Antibody variants against an Actinomadura HEAT repeat protein

The target is a HEAT repeat-containing protein from Actinomadura, possibly a single domain of it. The site is almost entirely helical, and the binder is an antibody Fv with a heavy and a light chain.

Target sequence: MNDAASIGRLTGRLTGGEPEVRELAAASLGDLLIGACRAGLETSSIVLPLVNALTREADPVVQEEIAHSLGHLVEYGTVPDAIVQPLRECMPRLCREAADHITDVLETAPWEI

Starting design: VH: QVQLQESGPGLVKPSETLSLTCTVSGFSIHRYVWHWVRQAPGKGLEWLGVISQDDRIYYNTPFTSRLTISVDTSKNQFSLKLSSVTAADTAVYYCARGLAWTIDHWGQGTLVTVSS VL: EIVLTQSPDFQSVTPKEKVTITCRASQSVSDRLHWYQQKPDQSPKLLIKHASKLESGIPSRFSGSGSGTDFTLTINSLEAEDAATYYCQQGYRILVTFGQGTKLEIK

The two are predicted to dock like this:
Amino acid sequence: MNDAASIGRLTGRLTGGEPEVRELAAASLGDLLIGACRAGLETSSIVLPLVNALTREADPVVQEEIAHSLGHLVEYGTVPDAIVQPLRECMPRLCREAADHITDVLETAPWEI
Amino acid sequence: QVQLQESGPGLVKPSETLSLTCTVSGFSIHRYVWHWVRQAPGKGLEWLGVISQDDRIYYNTPFTSRLTISVDTSKNQFSLKLSSVTAADTAVYYCARGLAWTIDHWGQGTLVTVSS
Amino acid sequence: EIVLTQSPDFQSVTPKEKVTITCRASQSVSDRLHWYQQKPDQSPKLLIKHASKLESGIPSRFSGSGSGTDFTLTINSLEAEDAATYYCQQGYRILVTFGQGTKLEIK
């Protein structure tokens, strides 16, 4: 079940407010991402906001949560080509725990052709 | 400082509806997730349901036909109604705040006894 | 539904000894496994989130480890106030489940 209104509201909360609110939004979008992957639905409406938020996020706890949510692509989905370069570019700014998640996204996920 | 306070009747008759309200102070209810959890005497914690950050409500499967969770943002409150109660519904009921996948703030809990 | 099974259900323990409690998930929860302490007649209190991250204000004698399906809570040098029931919890994929609890009593 993919709800565009829920994605829109949660995306809005990724960029504002207190770090706790951004962290919760990242986790909630991660849950929707698992659902979309399992249902074979389009994921770019969830994945792109998460990547955009990660490139701007300075709080290490929020960085880790965003990166963990993107990590669901490794287990449940596929990593889109479009996010590979943006993730490589933001890597040096990430805290270690977030970088570990993104390393898994970039290097260890099987990719079906 | 986040404070959560459960309120409602401590005694409910069998077959009636158990109704509880959680009053939240220190935070706006709108931007967090809020749980109901119960604990029967001498038993473990049982998750009942949650209001998610996008205002969707999720219920634990055994309760989907009897449980209603609602929110009143103007009063900064959320509520629980459990219909058709039996003695098995006797428990301490907790309201709680969720943060990501954790539950980091809990109310005191209120005992609700189902008895004639 | 993800089922969490704790071991042991009950343990009588001596102060200053090391205590280990385990939690096994029926399917992987990554590192999103959390531990709570509940003292008699009190609300649960979050101890550890994300398998190993100690919550602010929790004594360093508590530690957690594990990933995937097998998790451990350790209390190094048990103190009398640690007599409580301990629960593991997951909320992976929105639906929350708790383990059945492990009760520790002081000898």

All structures and binding effects here are computed, not measured. Numbering runs sequentially along each chain rather than by an antibody scheme, and residues marked heavy or light are the binder's.

The heavy chain mainly faces the target from D3 to D31, while the light chain faces target I34 and the surface around E64, E65, H68 and Y76. Each trial makes one swap in the baseline, the best design so far.

Would the variant with R to K at light position 32 outcompete the starting design? No, it is predicted to lose by a wide margin. Light R32 forms salt bridges with target E64 and E65, and both hydrogen-bonds to and rests against target H68. Lysine keeps the charge but yields no reliable model of the complex, suggesting that arginine's flat, branched tip matters too.

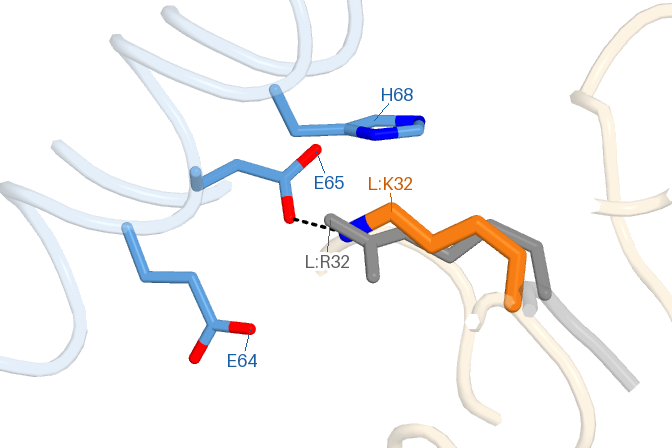
R to K at light position 32, with the old side chain gray, the new one orange, and target E64, E65 and H68 blue. Throughout, dashed lines are the polar contacts of just the one model drawn; the discussion ignores those that don't recur across predictions.

Could you tell me whether R to I at light position 32 improves affinity? No, predicted affinity drops sharply. Isoleucine cannot supply arginine's salt bridges or its hydrogen bond to target H68. The variant's placement is uncertain, but a hydrocarbon probably suits these glutamates poorly.

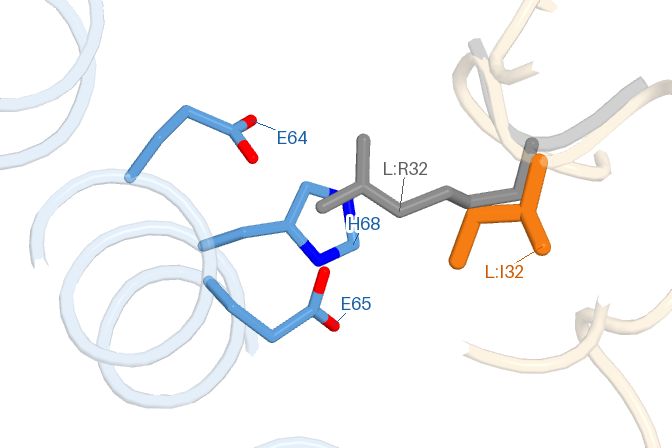
R to I at light position 32, overlaid on the earlier pose beside target E64, E65 and H68.

Which binds more strongly, the baseline or the variant with R to S at light position 32? The baseline, by far, in the prediction. No dependable pose emerges, and serine, though polar, is uncharged and probably too short to span target E64, E65 and H68. The arginine stays.

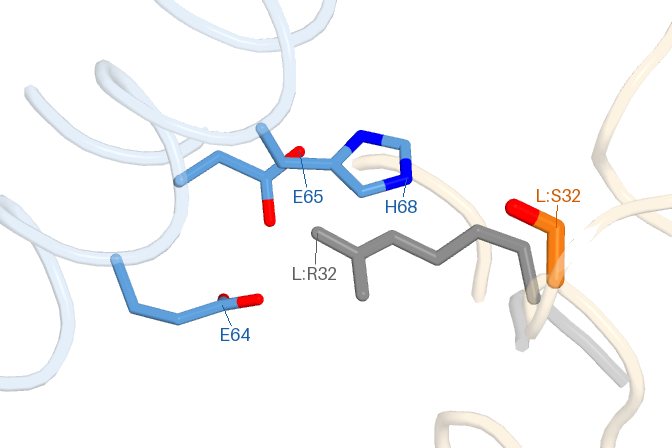
R to S at light position 32, overlaid on the earlier pose beside target E64, E65 and H68.

Does R to S at light position 93 hurt or help binding? It is predicted to hurt badly. Light R93 lies against target I34 and hydrogen-bonds to target Y76, though it sits near the like charge of target R38. Serine removes that repulsion but may offer too little in return. Its own contacts cannot be modelled with confidence.

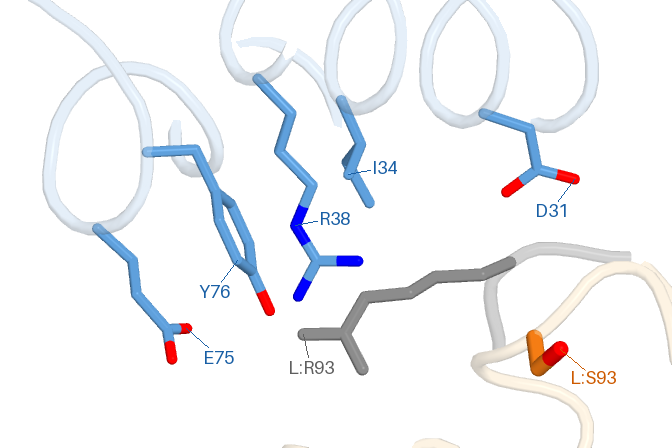
R to S at light position 93, overlaid on the earlier pose near target I34, R38 and Y76.

What happens to binding with R to N at light position 93? Predicted binding improves, and this becomes the baseline. Asparagine only grazes target D31, I34 and Y76. Elsewhere, light Q27 gains a hydrogen bond to target Y76, and target E64 gains a hydrogen bond from light H50 and a salt bridge from light K53, while heavy Q53 loses touch with target L10 and A25. Serine also removes the charge near target R38, so that cannot be the whole reason. Asparagine's size and amide may permit a better overall seating.

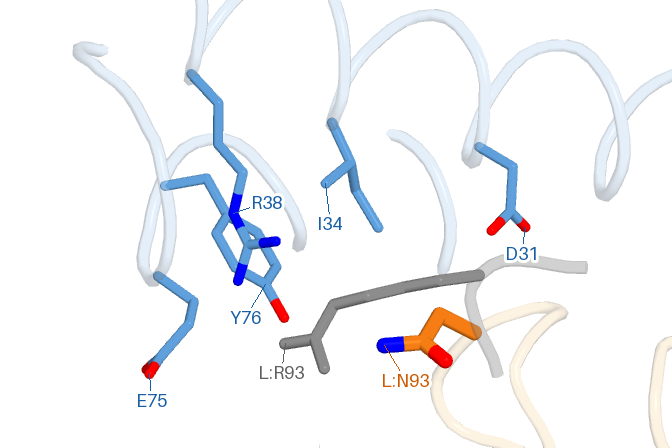
R to N at light position 93, near target D31, I34, R38 and Y76.

Would S to D at light position 30 let the binder outcompete the baseline? No, it is expected to lose heavily. Light S30 just brushes target H101, and the aspartate variant has no trustworthy pose. That faint contact does not explain the loss, though another acid beside light D31 may be unwelcome near the target's glutamates.

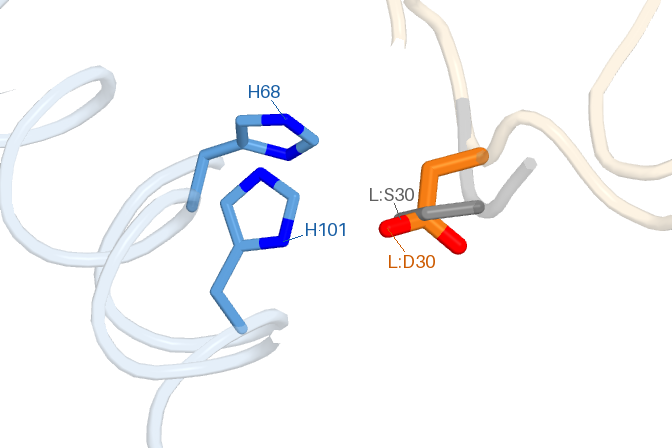
S to D at light position 30, with target H68 and H101.

Does Y to D at heavy position 32 improve affinity? No, computed affinity falls steeply. Heavy Y32 leans on target E20 and hydrogen-bonds to it. The variant cannot be placed reliably, but aspartate removes the ring and would probably repel that glutamate.

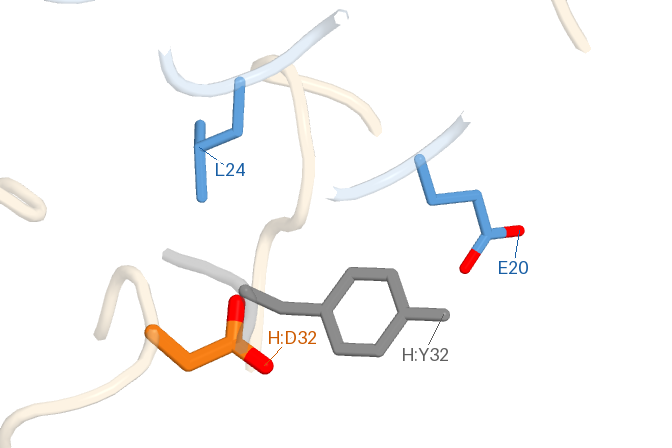
Y to D at heavy position 32, with target E20 and L24.

How does D to N at light position 31 rank against the baseline? The variant is predicted to bind far more strongly and is carried forward. Light D31 holds a negative charge close to target E64. Asparagine, nearly the same shape but neutral, donates a hydrogen bond to that glutamate, apparently turning repulsion into attraction.

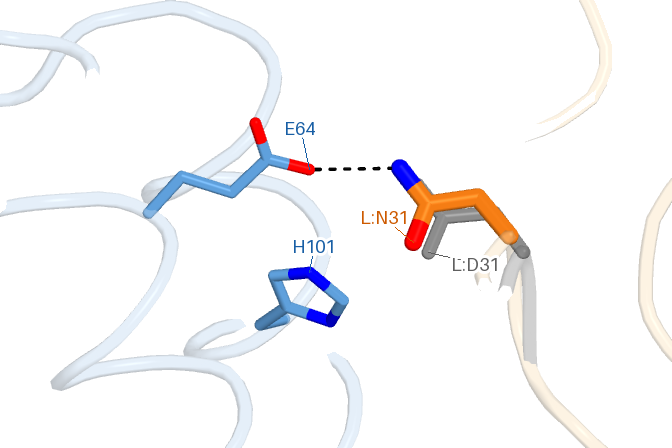
D to N at light position 31, with target E64 and H101.

Does Y to E at heavy position 32 help or hurt? It hurts modelled binding greatly. The tyrosine's contacts with target E20 give way to a glancing touch on target L24. Heavy R56 gains packing against target L32, but heavy R31 loses its salt bridge to target E20, and hydrogen bonds vanish from heavy D54 to target S6 and from light H50 to target E64. As with aspartate, the lost ring and added negative charge may both contribute.

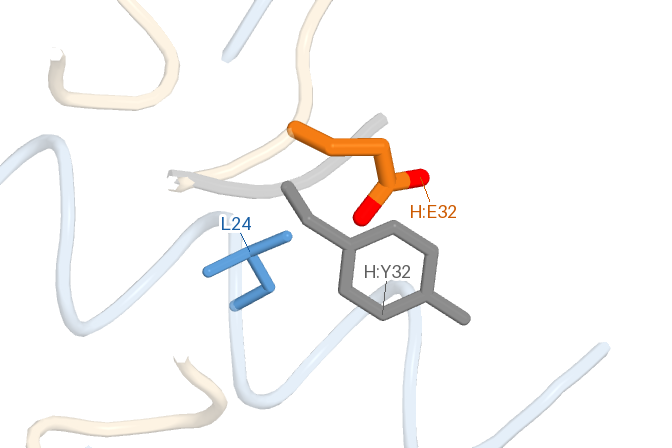
Y to E at heavy position 32, with the old binder overlaid on the new pose beside target L24.

What happens if we go with S to T at light position 30? Computed binding improves, and the swap joins the baseline. Serine only skims target H68 and H101, whereas threonine nestles against H101. Its extra methyl group plausibly adds packing without aspartate's charge. The gain comes despite heavy R31 losing its salt bridge to target E20.

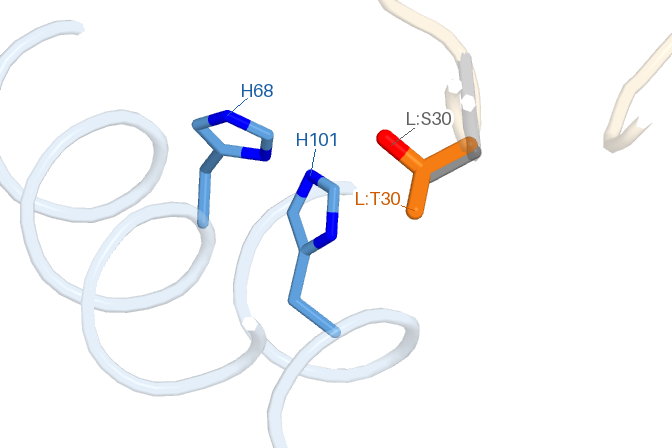
S to T at light position 30, with target H68 and H101.

Which holds the target more strongly, the variant with Y to N at light position 92 or the baseline? Neither, as they are predicted to be about equal, so the tyrosine stays. Light Y92 lies against target H68, H72 and Y76, with a backbone hydrogen bond to H68. Asparagine instead hydrogen-bonds to target H68 and, through its backbone, to H72, which may offset the lost packing.

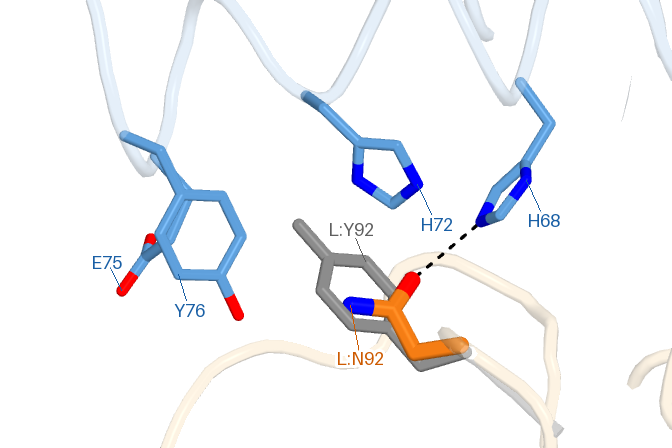
Y to N at light position 92, with target H68, H72 and Y76.

With N to D at light position 31, would you call the binder stronger or weaker? Much weaker, by prediction. Light N31 hydrogen-bonds to target E64 and H101 in this baseline, and aspartate trades those bonds for a like charge beside E64. Heavy Y32, Q53 and L99 gain contacts, but heavy W101 loses packing against target L24 and S28, and light R32 loses its bond to the backbone of target E64. The reversal supports charge repulsion as the cause.

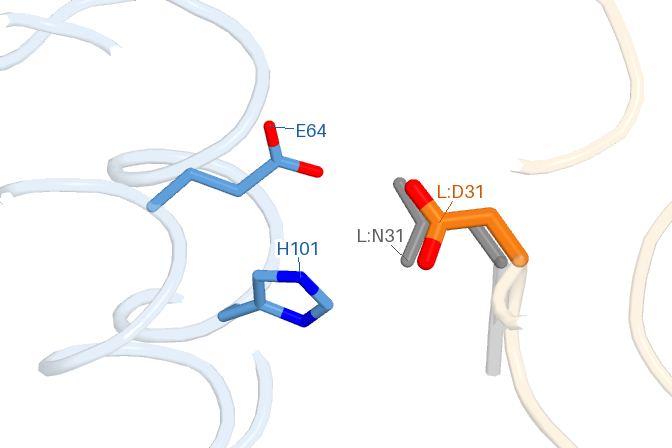
N to D at light position 31, with target E64 and H101.

Would the variant with D to R at heavy position 54 outcompete the baseline? No, it is predicted to fall far behind. Heavy D54 makes only faint contact with target S6, R9, L10 and R13. The variant has no convincing pose, but a long positive side chain could be repelled by those target arginines.

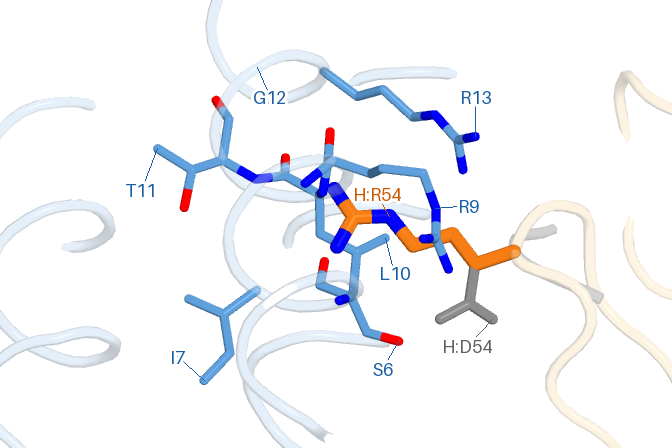
D to R at heavy position 54, overlaid on the earlier pose near target S6, R9, L10 and R13.

Can you say whether L to Y at heavy position 99 improves affinity? No, modelled affinity drops a long way. Heavy L99 fits against target E20 and E23. Tyrosine may be too bulky for that space, although with no reliable structure this remains a guess.

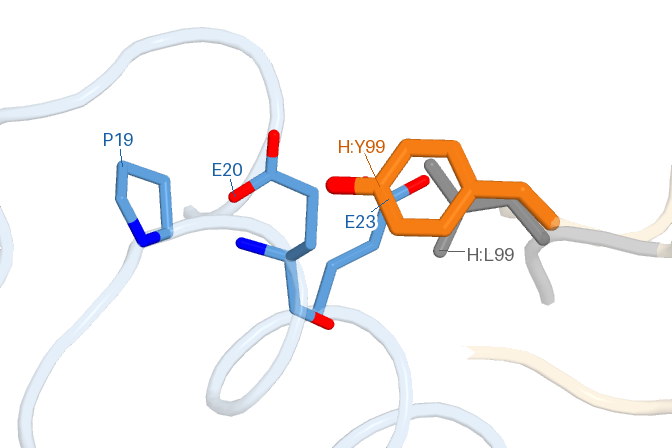
L to Y at heavy position 99, overlaid on the earlier pose near target P19, E20 and E23.

Between the baseline and N to Y at light position 93, which binds more strongly? The baseline is predicted to be far stronger. Tyrosine presses against target I34, which asparagine hardly reaches, but heavy V33 and W101 lose their packing against target L24, and heavy W101 also leaves target S28. The large ring may win a local contact by unseating the heavy chain.

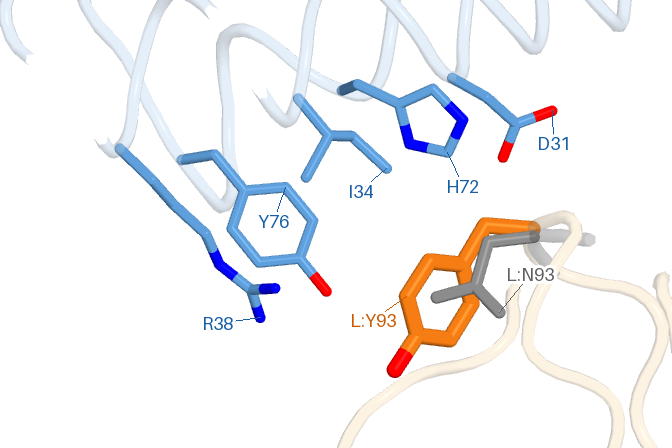
N to Y at light position 93, near target D31, I34, R38 and Y76.

The best design overall carries three light-chain swaps: S to T at position 30, D to N at position 31 and R to N at position 93. It is predicted to bind far better than the start, with a confidently modelled interface.

Final design: VH: QVQLQESGPGLVKPSETLSLTCTVSGFSIHRYVWHWVRQAPGKGLEWLGVISQDDRIYYNTPFTSRLTISVDTSKNQFSLKLSSVTAADTAVYYCARGLAWTIDHWGQGTLVTVSS VL: EIVLTQSPDFQSVTPKEKVTITCRASQSVTNRLHWYQQKPDQSPKLLIKHASKLESGIPSRFSGSGSGTDFTLTINSLEAEDAATYYCQQGYNILVTFGQGTKLEIK

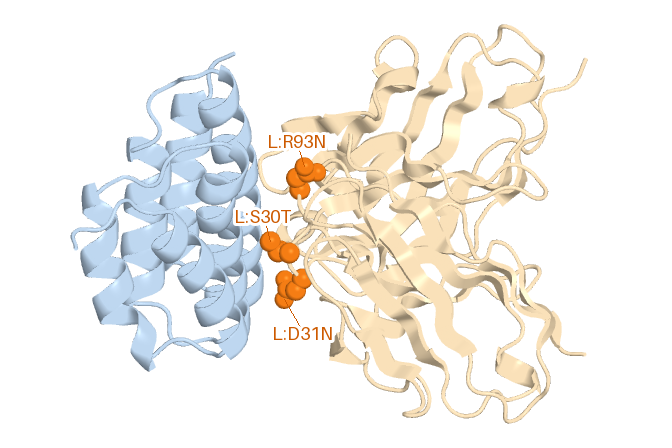
The final complex, with the target pale blue, the binder pale orange and the side chains that differ from the start as orange spheres.

What does this target want from a binder? Around target E64 and E65, the predictions favor positive charges and hydrogen-bond donors: arginine specifically at light 32 and asparagine at light 31, supported by light H50 and K53. They favor threonine at light 30 against target H101, and asparagine over arginine, serine or tyrosine at light 93. Light 92 accepts either tyrosine's packing or asparagine's hydrogen bonds.

In the model, heavy V33, Q53 and W101 gather around target L24, heavy W101 and light I94 hold target D31, and heavy R31 and R56 pair with target E18 and D3 respectively, though no trial tests these positions. The predictions favor keeping heavy Y32, D54 and L99, and avoiding acids at light 30, light 31 and heavy 32, arginine at heavy 54, and tyrosine's bulk at heavy 99 or light 93.